Mutating a minibinder against a CRM domain-containing protein

The target is a CRM domain-containing protein from Betaproteobacteria, and the sequence used here may be a single domain of it.

Target sequence: MMLNNKQIKALKAEAHHLKTTVSIGSKGITNQVISEITNTINFHELIKIQIQSDTKEDRLKIAKEICQATESEFVQLIGKQAVIFKRKDEESKFSI

Starting minibinder, 81 residues: SEEEELIRELEAVGKRYNIYGIPPFLNKLRRARRRGASREARAEIFRRLGRAVEIVFKNSDAEEEEARRIVREIVARALRQ

Computed backbone of the complex, before any changes:
């Protein structure tokens, strides 16, 4: 699924008030972290995660890999916080 | 069919090794099959599943390495269809 620029802008606006739900430590992506992200994003659809890596390049890579592993969409990375989105098939809060 | 067997094998390995990245892709595969999706559309779902498992177990221990190998072989068989 690809988000267009209008959709991304709307999701960024919604994400402004989100608190971090899952944190990825220096070990990076693990099966346990993916389980936690999967459960959280399936429930909330739009979530903010924290990535503790020290470089923006690495944080972006980790965020994109998380999206590939969870079938979610990357929305933004600001500092150490990444916003990702996965629309529910049924009863979605989002019309996109 | 052979694809249905591969799906059962993926479900089994996912349960055996608690691979939390596999179930969403199995759901997509089952949905795609119900809709009569093309062979290429289904092949792409298998490729994305394989990539997801590689990402999840990039720094795996010995047991997780076996799970990676099993999934990799199943995906290869699916793509040879």

The site spans two helical stretches of the target and nearby loops. One part runs from the loop at K27 and I29 into a helix carrying N31, I34, S35 and T38. The other offers helical K61, E65, Q68 and A69, with E71 and D89 in loops. The starting binder meets this surface with its second and third helices and adjoining loops. Every structure and outcome described here is a model's prediction, with no experiment behind it.

Mutations are always in the binder. Each mutant is built on the current lead, the best design so far, and compared with it, beginning with the starting sequence.

It would seem that V56→H + F57→L leaves predicted affinity for the target far lower. In the current lead, both residues sit in helix 3 against target N31, and V56 also meets target I34. The mutant cannot be placed reliably on the target, so there are no new contacts to read, and this pair alone cannot tell us which mutation is responsible.

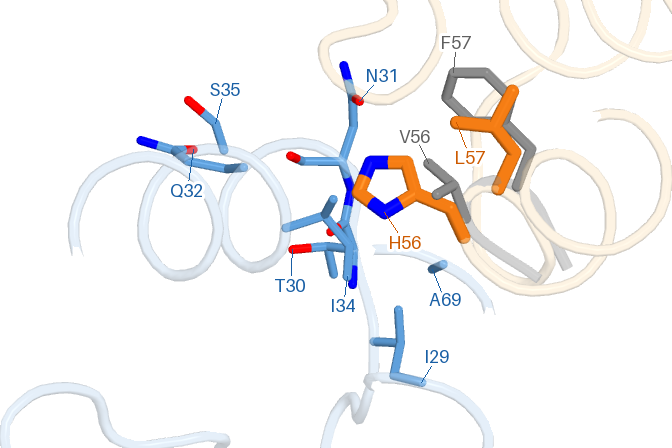
V56→H + F57→L laid onto the earlier design's pose, with old side chains gray, new ones orange and target residues, including N31 and I34, blue. These views use one predicted model apiece and draw its polar contacts as dashes; the discussion ignores those that don't recur across predictions.

The modelled grip of the A52→T mutant on the target loosens. Alanine 52, in helix 3, rests against target A69, and threonine does too. Elsewhere, binder V56 gains a backbone hydrogen bond with target N31, but binder Y20 and K28 lose their packing against target N31 and E71, respectively. The branched side chain may be nudging the interface out of position.

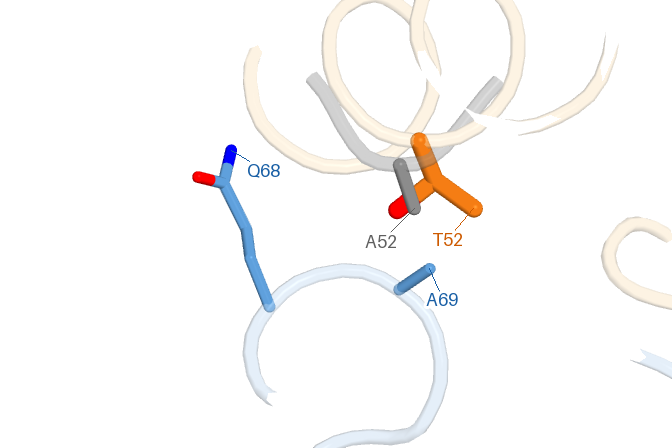
A52→T beside target Q68 and A69.

Here is the call for F25→H + A52→L: predicted binding is sharply down. Before the change, F25 in helix 2 lies against target E71, and A52 against target A69. A more polar ring and a bulkier side chain could each disturb this patch, but no dependable bound arrangement emerges, and their effects cannot be separated.

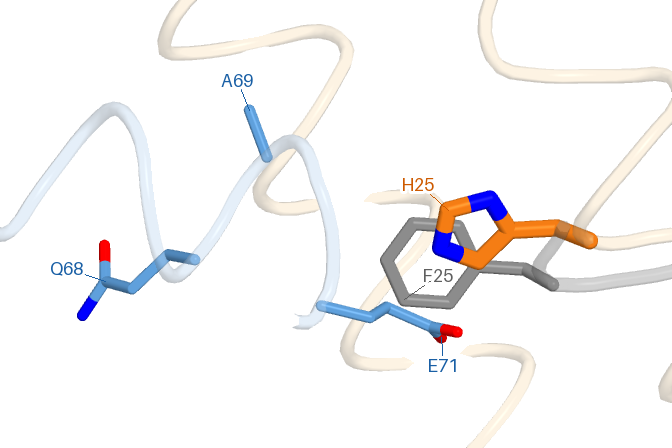
F25→H with target Q68, A69 and E71.

The computed affinity of the F57→L mutant, set against the current lead, comes out about even. Leucine touches target N31 as phenylalanine does, so the ring appears dispensable, and binder N59 picks up a hydrogen bond to the backbone of target I29. The mutation is not kept, but it points to V56→H as the likelier source of trouble in the first pair.

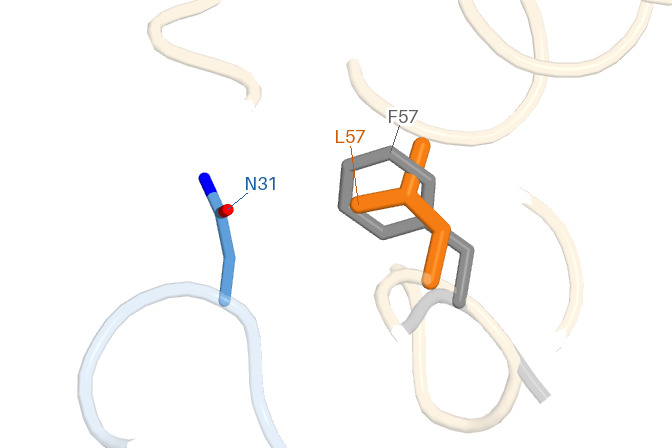
F57→L next to target N31.

Binding with I19→T is predicted to hold. Whether it is hydrophobic isoleucine or smaller, polar threonine, this loop residue only grazes target N31. Binder I55 gains contact with target A69, and binder V56 a backbone hydrogen bond with target N31, without any clear benefit. The starting design remains the current lead.

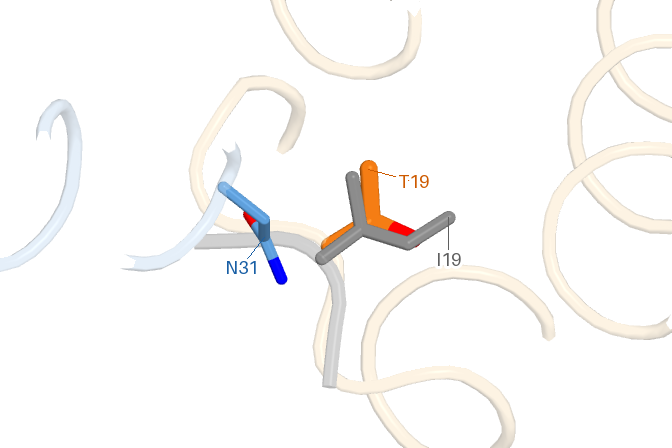
I19→T near target N31.

It would seem that V56→A leaves computed affinity higher. Valine presses on target N31 and I34, whereas alanine gives up that packing and makes a backbone-to-backbone hydrogen bond with N31. Binder I55 also reaches target A69, although binder Y20 loses its hydrogen bond and packing with N31. A plausible reading is that a smaller side chain lets helix 3 settle more comfortably. This mutant becomes the current lead.

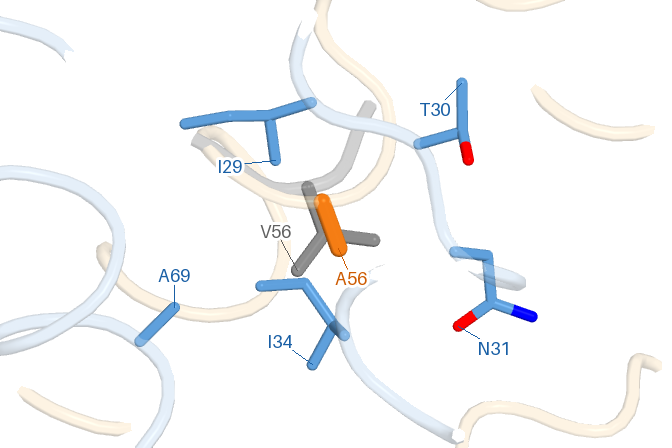
V56→A among target I29, T30, N31, I34 and A69.

With A52→T, now made alongside A56, the predicted grip loosens greatly. Threonine keeps alanine's contact with target A69 and even adds a hydrogen bond to its backbone. Those contacts do not explain the loss, though crowding might. Threonine has now fared badly in two backgrounds, and an extra hydrogen bond is evidently no guarantee of a better design.

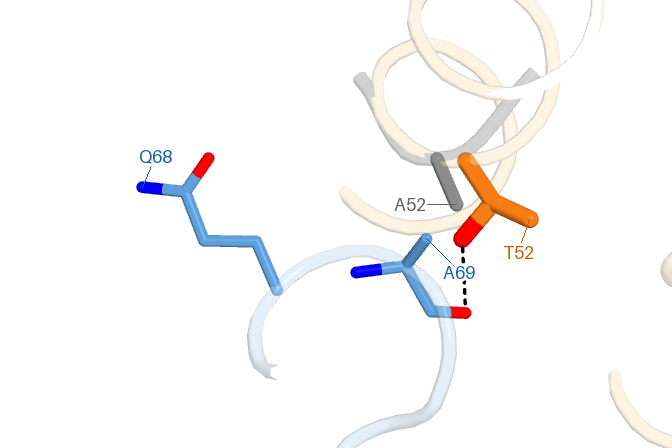
A52→T with target Q68 and A69.

The call for I19→L is that expected binding is down. Leucine, like isoleucine, makes only glancing contact with target N31, so the interface offers no explanation. Moving the side chain's branch point could alter the shape of the binder's loop, but that is conjecture.

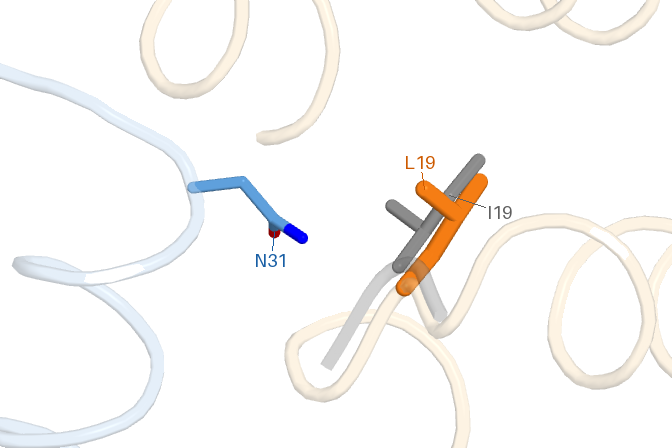
I19→L near target N31.

The predicted affinity of the N59→E mutant comes out far behind the current lead's. In that design, this loop asparagine hydrogen-bonds to the backbone of target K27 and I29, while glutamate finds no lasting contact. The chemistry suggests why: asparagine's amide can donate hydrogen bonds to backbone carbonyls, and glutamate's charged carboxylate can only accept them.

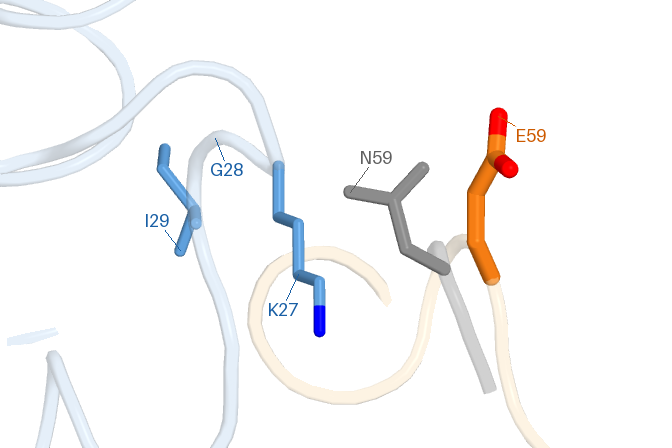
N59→E beside target K27, G28 and I29.

Modelled binding with Y20→A improves. In the current lead, this loop tyrosine leans only on target S35. Alanine keeps that contact, adds target I34 and recovers the backbone hydrogen bond to target N31. Removing the large ring probably lets the loop approach the target helix more closely. The mutation joins V56→A in the current lead.

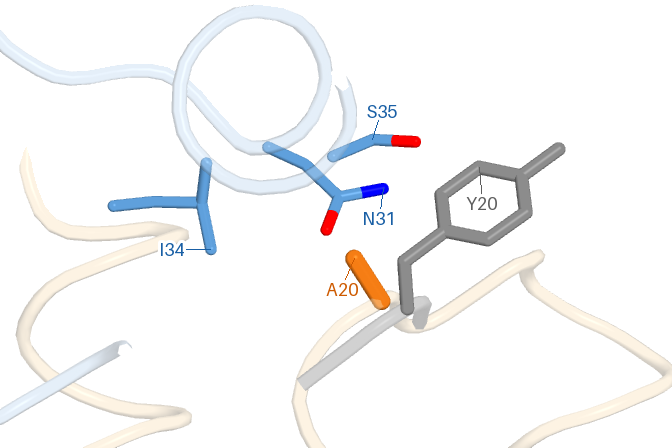
Y20→A with target N31, I34 and S35.

It would seem that A52→K leaves predicted affinity lower. Lysine retains the contact with target A69 and extends to target E71, forming a salt bridge, but binder F25 loses its packing against E71. The charge is complementary, yet the long side chain may cost more by intruding on its neighbours than the new pairing returns.

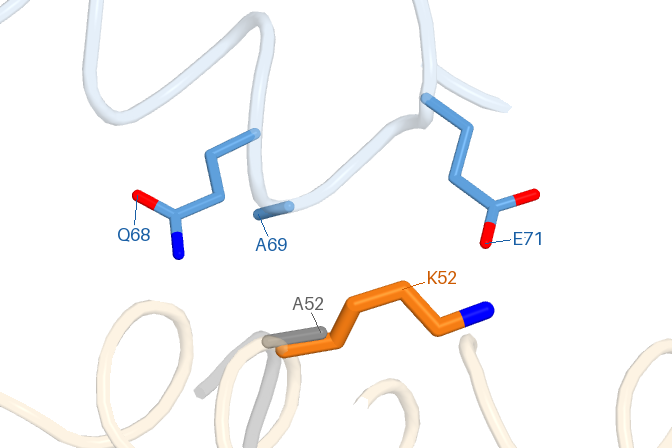
A52→K with target Q68, A69 and E71.

The computed grip of the K58→Y mutant loosens. This loop lysine forms a salt bridge with target E65 while sitting near the like charge of target K61. Tyrosine removes that repulsion and both packs against and hydrogen-bonds to E65. The salt bridge appears to be worth more than these neutral contacts, even with a positive neighbour.

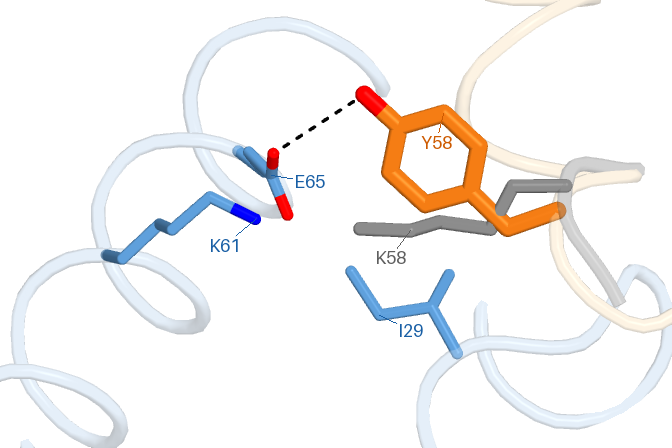
K58→Y with target I29, K61 and E65.

Here is the call for G21→V: predicted binding is up. Glycine at this loop position has no stable contact with the target, whereas valine reaches target A69. It may help by covering a small hydrophobic surface, by restraining a flexible loop, or both. The current lead now carries Y20→A + G21→V + V56→A.

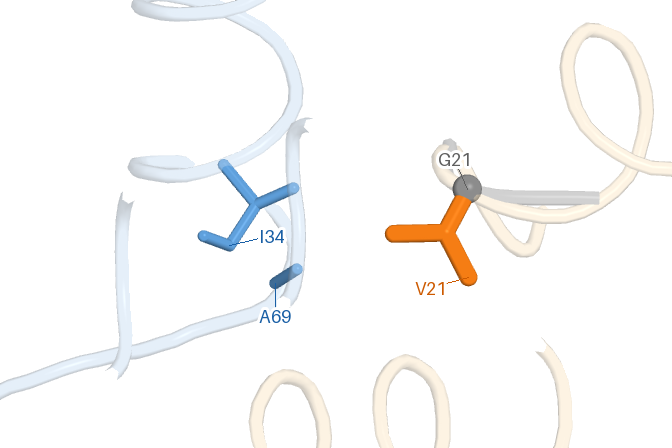
G21→V with target I34 and A69.

Set against the current lead, the expected affinity of the A56→W mutant comes out far behind. Tryptophan packs against target N31 and I34 in place of alanine's backbone hydrogen bond, and the binder shifts. Binder N59 gains packing with target I29, but binder N18 and A20 lose their backbone hydrogen bonds to N31, and binder V21 leaves target A69. Together with valine and histidine, this suggests that position 56 has little room.

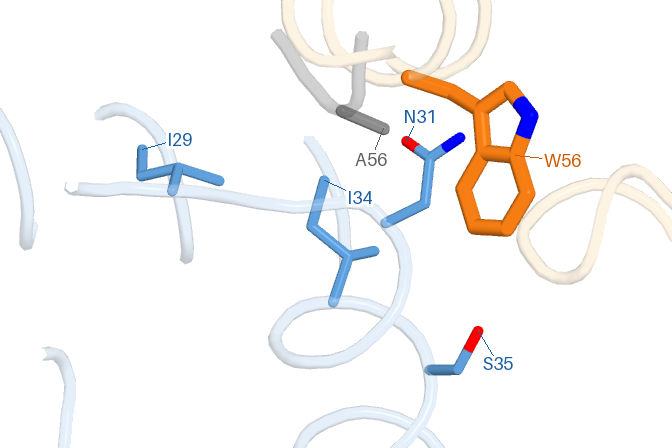
A56→W among target I29, N31, I34 and S35.

Binding with R51→K + F57→L is predicted to improve. In helix 3, arginine's hydrogen bond to target Q68 gives way to lysine packing against it, while leucine maintains the contact with target N31. Binder Y17 gains a backbone hydrogen bond to N31 as binder A20 loses its own. Binder A20 and A56 gain packing with target T38 and I34, respectively, while binder V21 and K28 lose theirs with target A69 and E71. F57→L alone is neutral in the starting design, but the background has since changed, so the credit stays with the pair. Both mutations are carried forward.

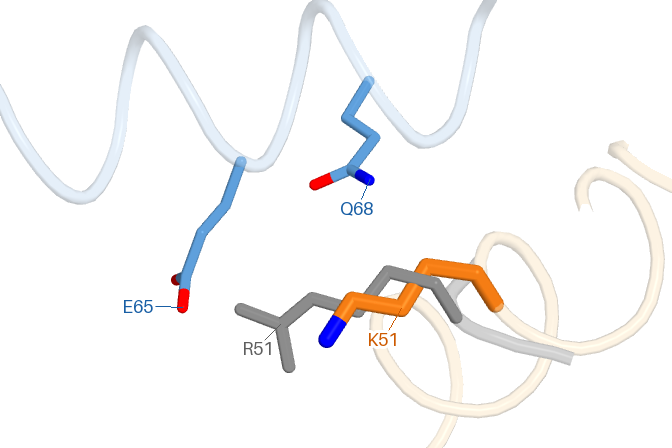
R51→K beside target E65 and Q68.

It would seem that K51→N + A52→F leaves modelled affinity far lower. The shorter asparagine loses lysine's contact with target Q68, while phenylalanine spreads beyond target A69 onto E65 and Q68. The binder shifts, and its A20 and V21 regain earlier contacts, but it loses the hydrogen bond from Y17 to target N31 and the packing of A20 on target T38 and F25 on target E71. Crowding at position 52 would fit the other mutants, although either mutation could contribute.

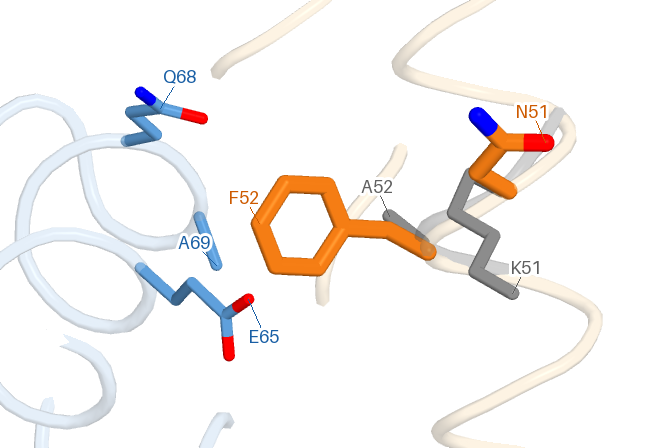
K51→N + A52→F with target E65, Q68 and A69, the old binder laid onto the new pose.

The best design overall carries Y20→A + G21→V + R51→K + V56→A + F57→L. It is predicted to bind far better than the start, and its interface is modelled with confidence.

Final sequence: SEEEELIRELEAVGKRYNIAVIPPFLNKLRRARRRGASREARAEIFRRLGKAVEIALKNSDAEEEEARRIVREIVARALRQ

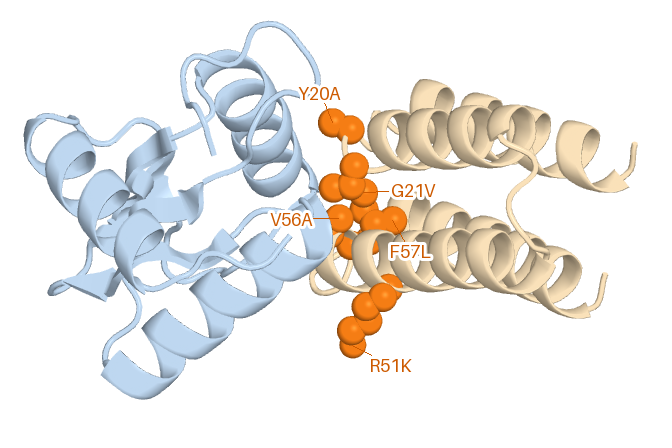
The whole final complex, with the target pale blue, the binder pale orange and side chains that differ from the start as orange spheres.

The predictions favor a binder that brings its backbone close to target N31, which hydrogen-bonds with the backbones of binder Y17, N18 and A56. Alanine is the preferred residue among those tried at binder positions 20, 52 and 56, apparently because it allows a close approach. Around these small residues, hydrophobic side chains supply packing: binder I55 spans target I29, E65, Q68 and A69, binder F25 covers target E71, and leucine or phenylalanine at 57 meets target N31. Valine is favored over glycine at binder position 21, though its target contact does not persist, and lysine at 51 is favored in company with L57.

At the polar positions, the favored design keeps a hydrogen-bond donor, binder N59, facing the backbone of target K27 and I29. It also matches the target's acids with positive charges: binder K58 with target E65, binder K28 and R48 with target E71, and binder R31 with target D89, though only K58 is probed by mutation. The predictions argue against glutamate at binder position 59, leucine at 19, trading the salt bridge at 58 for an aromatic contact and, most consistently, added bulk at 52 or 56, even when the larger side chain makes new contacts of its own.